Student: The target is a DUF4178 domain-containing protein from Bacteroidota: MGKKIKTEIIPLRGLTTIQFGDTTEQVEFLLGPPEETEVIDPIEEGGFPTLVYYYWDECITFFFNQSAEKPFLIAMETDDLKATLLDERIFKMKPDEIVSLMASQKLFDYEKETEDWGEVRYTWEEWNIDFYFDKNKLSVVNWSAILDAEGKVFIPDEPIRW

The starting binder is a nanobody: QVQLQESGGGLVQAGDSLRLSCAASGRKVDRLALGWFRQAPGKEREFVAASYRGGRVADSVKGRFTISRNNAKNTVYLQMNSLKPEDTAVYYCVARYALGGARYMSFEEAAYWGQGTQVTVSS

Where do they meet?

Tutor: On acidic and aromatic target strands, plus loops carrying W56, D79 and W117. Every structure and binding effect here is predicted by computation, not measured. Numbering runs sequentially along each chain. Each round mutates the reference, the best binder so far, and the contact partners I name belong to the target.

Student: Round one changes R to Y at position 53 and G to R at position 55, in CDR2. R53 salt-bridges D79 and hydrogen-bonds to S139; G55 grazes D116 and W117.

Tutor: The variant comes out behind in the prediction, with no reliable pose. Losing a charge pair may contribute.

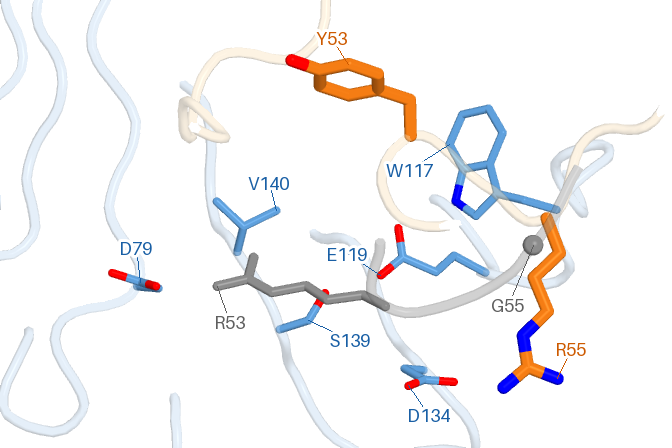
R53Y and G55R near target D79, W117 and S139, with old side chains gray, new ones orange and target residues blue. Each close-up shows one of several predicted models, with close polar atoms joined by dashes; only those that persist from model to model count as bonds in the text.

Student: What about G to Q at position 100 and G to F at position 101, in CDR3? G100's backbone bonds to E77; G101 brushes E77 and Y132.

Tutor: The pair comes out ahead in the prediction and becomes the reference. Q100 adds hydrogen bonds to E119 and Y132, while F101 lies against T50, F63, I74 and A75. They probably fill space the glycines leave empty.

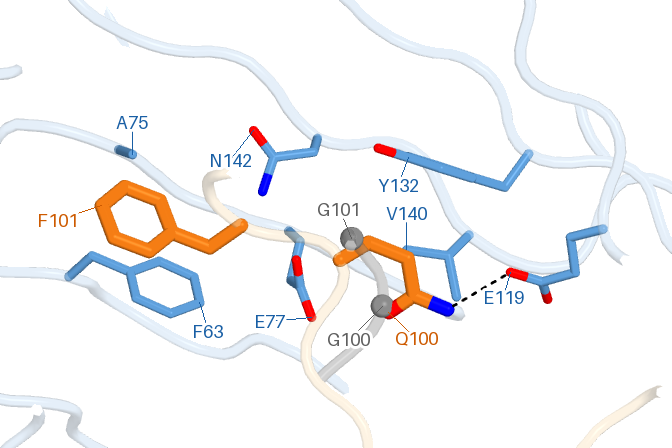
G100Q and G101F beside target F63, A75, E119 and Y132.

Student: Next come G to V at position 54, Q to I at position 100, F to W at position 101 and Y to D at position 112. G54 bonds to W117's backbone, Q100 and F101 sit as described, and Y112 grazes E36.

Tutor: The prediction puts this far behind. The pose shifts, and the bonds to W117, E119 and Y132 disappear. W101 still reaches F63, so lost polar contacts may matter more.

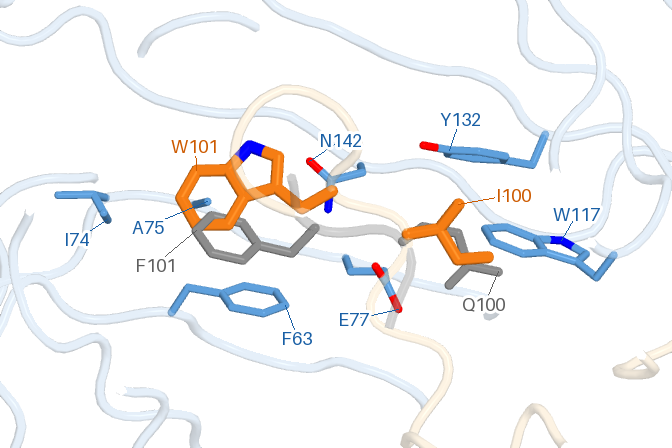
F101W and Q100I near target F63, E77 and Y132.

Student: And K to R at position 28, R to K at position 53, G to F at position 54 and A to V at position 102? K28 touches W56, R53 now pairs with E119, G54 bonds to W117, and A102 has no steady partner.

Tutor: These come out ahead in the prediction and are carried forward. R28 gains a salt bridge to D79, K53 pairs with D134, F54 covers W117 and G118, and V102 skims I40. Charge pairing and packing could both help.

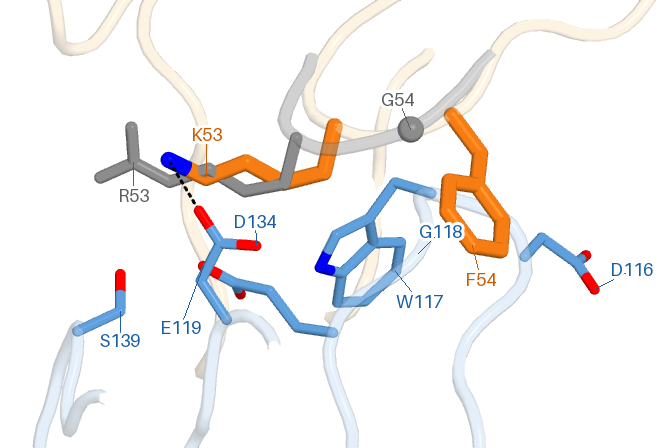
R53K and G54F beside target W117, G118 and D134.

Student: Now Y to D at position 52 and Y to K at position 112? Y52 rests on W117; Y112 hydrogen-bonds to E36.

Tutor: Behind in the prediction. K112 pairs with E38, but D52 hardly reaches W117, and the shifted binder loses salt bridges to E35 and D79. Aspartate is probably a poor cover for tryptophan.

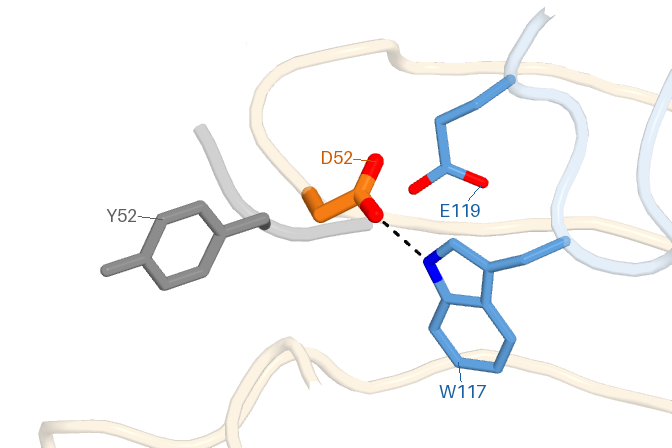
Y52D near target W117 and E119.

Student: Take R to V at position 28 and M to L at position 105. R28 holds W56 and D79; M105 touches W117.

Tutor: This comes out far behind in the prediction, without a dependable pose. Valine cannot make the salt bridge, though L105 may share responsibility.

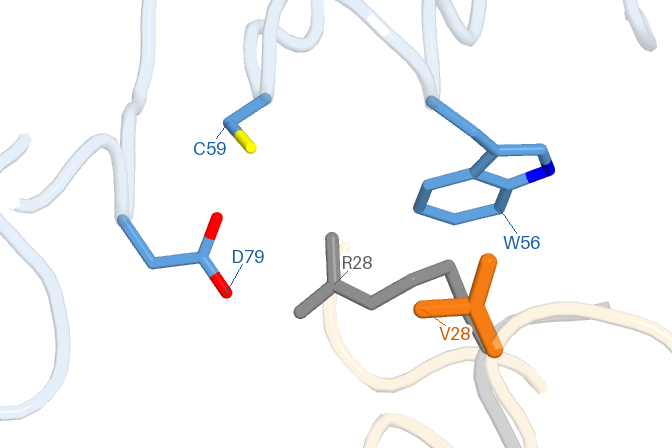
R28V near target W56 and D79.

Student: What of R to Y at position 28, Y to L at position 52, F to W at position 54 and F to P at position 101? The old residues contact W56 and D79, W117, W117 and G118, and F63 and E77, respectively.

Tutor: Far behind in the prediction, with placement uncertain. Among several suspects, proline lacks both the ring that covers F63 and a backbone NH for hydrogen bonding.

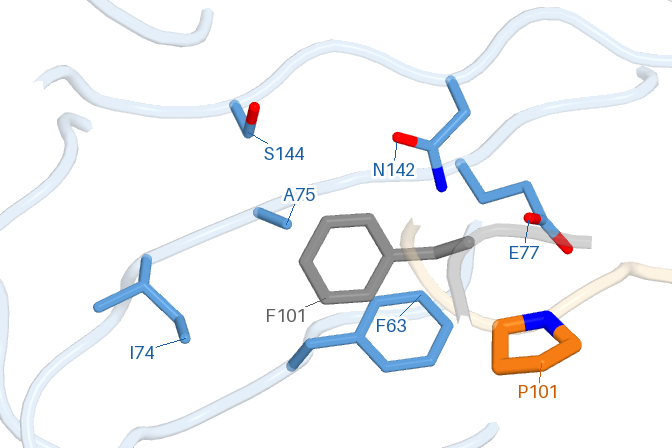
F101P near target F63, A75 and E77.

Student: Round eight has F to N at position 54, Y to T at position 97, L to Y at position 99 and Y to R at position 104. F54 covers W117, Y97 lies on target Y54 and W56, L99 nestles among target I40, V52, Y54 and F63, and Y104 meets I43.

Tutor: No trustworthy pose emerges, and it lands far behind in the prediction. Making these packing residues more polar plausibly costs hydrophobic contact.

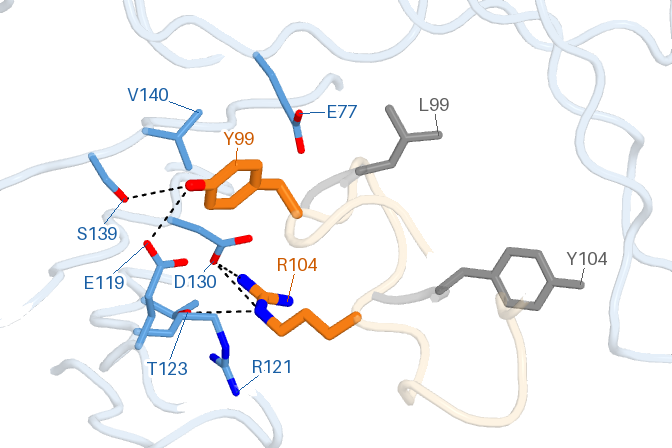
L99Y and Y104R with target E77, R121 and D130.

Student: Then Y to W at position 52, F to V at position 54, Q to F at position 100 and R to I at position 103? Y52 and F54 touch W117, Q100 bonds to E119 and Y132, and R103 pairs with D130 beside positively charged R121.

Tutor: It comes out level in the prediction, so the reference stays. W52 and V54 still contact W117, F100 spreads over Y132 and V140, and I103 merely brushes I43. Added packing may offset lost polar bonds.

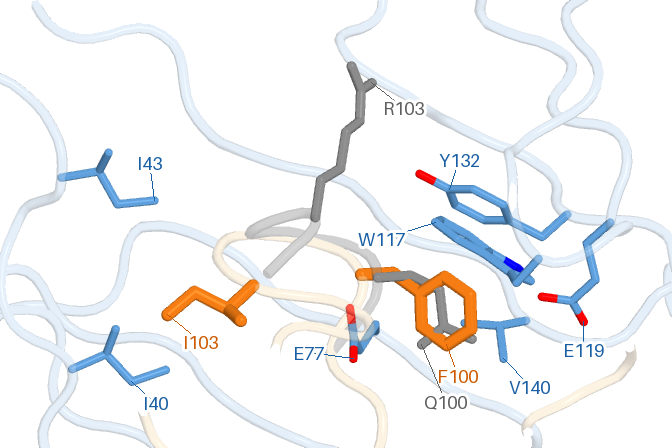
Q100F and R103I near target I43, W117 and Y132.

Student: How about K to R at position 53 and A to I at position 98? K53 pairs with D134; A98 grazes E77.

Tutor: Ahead in the prediction, giving a new reference. R53 bridges E119 and D134 and hydrogen-bonds to S139, while I98 leans on W117. Arginine's broad charged tip seems suited to these acids, though I98 could also explain the gain.

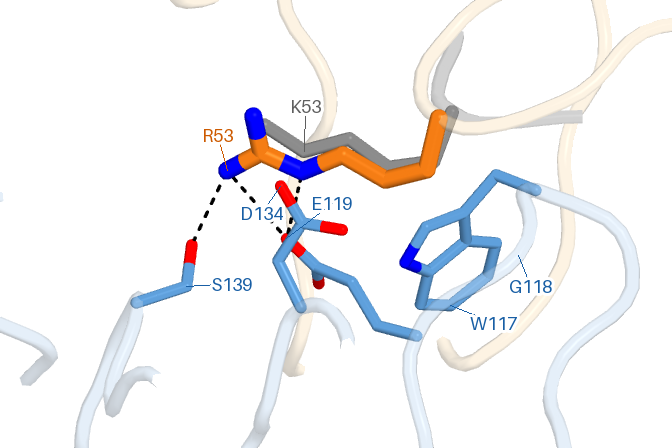
K53R beside target E119, D134 and S139.

Student: Consider R to Y at position 53, from that network, with L to F at position 99, which contacts target I40, V52, Y54 and F63.

Tutor: The pair comes out far behind in the prediction, and the pose moves. F99 keeps the same neighbours, while Y53 hydrogen-bonds to E119 but forms no salt bridge. As in round one, the missing charge is a likely cause.

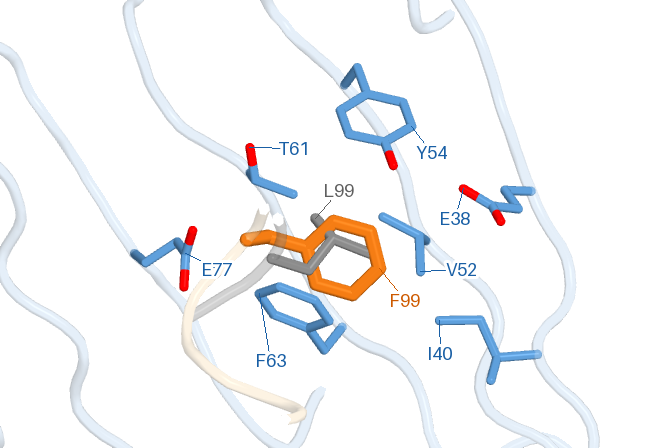
L99F among target I40, V52, Y54 and F63.

Student: And F to M at position 54 with Y to I at position 104? F54 now rests on G118, Y104 on I43.

Tutor: The prediction is about even, and neither is kept. M54 lies against W117 and G118; I104 only skims I40 and W117. Neither ring appears essential.

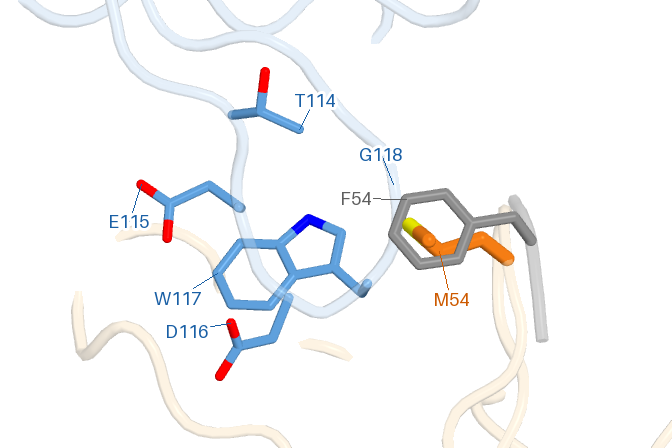
F54M beside target W117 and G118.

Student: What follows from Y to P at position 97 and F to V at position 101? Y97 covers target Y54 and W56; F101 covers F63, I74, A75 and N142.

Tutor: They fall far behind in the prediction, with no convincing pose. The smaller side chains presumably leave both patches exposed.

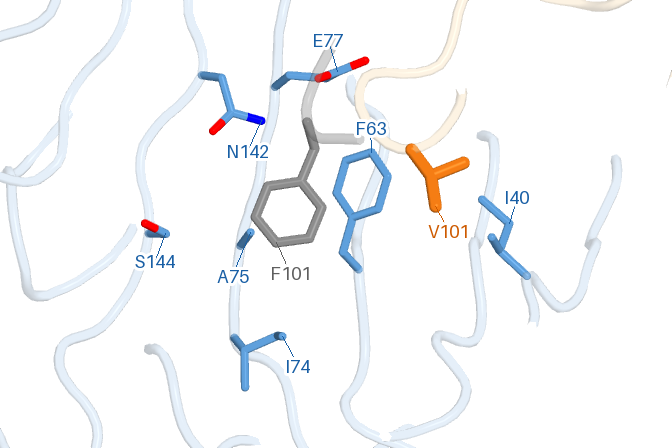
F101V near target F63, I74 and A75.

Student: Next are R to K at position 28, F to N at position 54, Q to G at position 100 and F to A at position 101. The old residues contact D79, G118, Y132 and F63, respectively, among others.

Tutor: This too comes out far behind in the prediction, lacking a settled pose. It largely undoes round two, which may account for much of the drop.

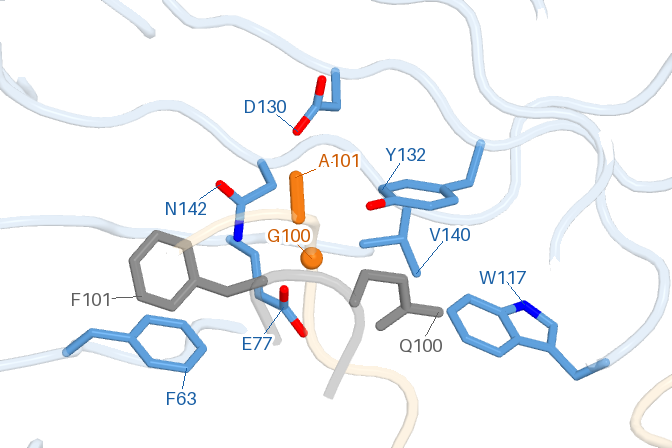
Q100G and F101A near target F63, Y132 and V140.

Student: What about Y to W at position 97, which sits on target Y54 and W56, and R to T at position 103, which pairs with D130?

Tutor: The prediction leaves it far behind. W97 keeps its neighbours and bonds to E36, but T103 loses steady contact, the pose shifts, and I98 leaves W117. Since round nine tolerates losing R103, tryptophan's bulk is a possible cause.

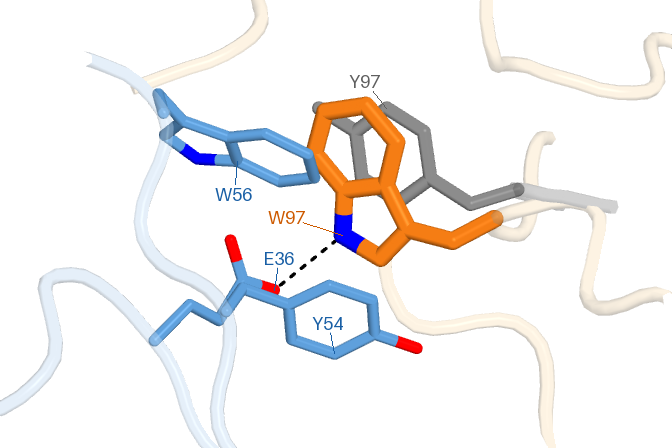
Y97W beside target E36, Y54 and W56.

Student: And R to A at position 96, Y to K at position 97, L to R at position 99 and F to D at position 101? R96 pairs with E38; the others cover the strands' aromatic patches.

Tutor: Far behind in the prediction, with no credible pose. A salt-bridging arginine goes and charges replace packing residues, which probably suits those nonpolar surfaces poorly.

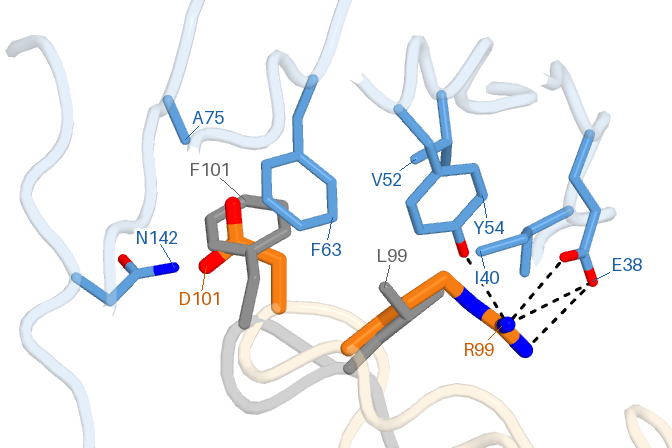
L99R and F101D near target I40, Y54 and F63.

Student: Which design leads overall?

Tutor: Round ten's, far ahead of the start in the prediction and with a confidently modelled interface: QVQLQESGGGLVQAGDSLRLSCAASGRRVDRLALGWFRQAPGKEREFVAASYRFGRVADSVKGRFTISRNNAKNTVYLQMNSLKPEDTAVYYCVARYILQFVRYMSFEEAAYWGQGTQVTVSS

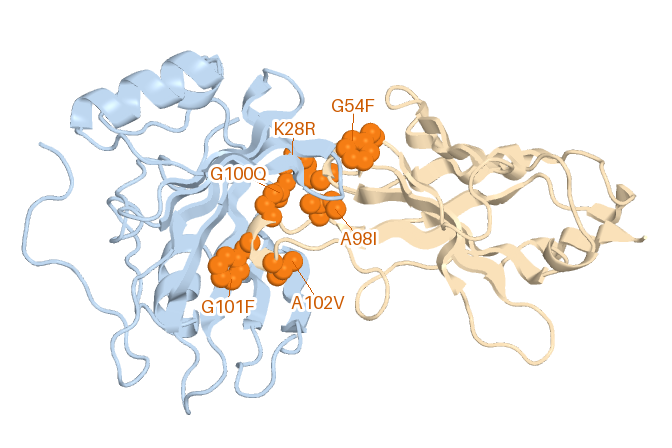
The whole final complex, with the target pale blue, the binder pale orange and side chains differing from the start as orange spheres.

Student: So what does this target want?

Tutor: The predictions favor a CDR3 that covers the strands: binder Y97 on target Y54 and W56, L99 and F101 around target F63, and Q100, or possibly phenylalanine, against target Y132. Binder Y52 and I98 supply nonpolar cover for target W117. Around these, they favor arginines facing acids: binder R27 at E35, R28 at D79, R53 at E119 and D134, and R96 at E38. Binder positions 54, 103 and 104 tolerate some nonpolar swaps.

Mutations always come in groups, so individual credit is uncertain. Still, the predictions argue against removing the charge at binder position 28 or 53, putting charges on the nonpolar patches, or changing the side-chain size at 97, 99 or 101.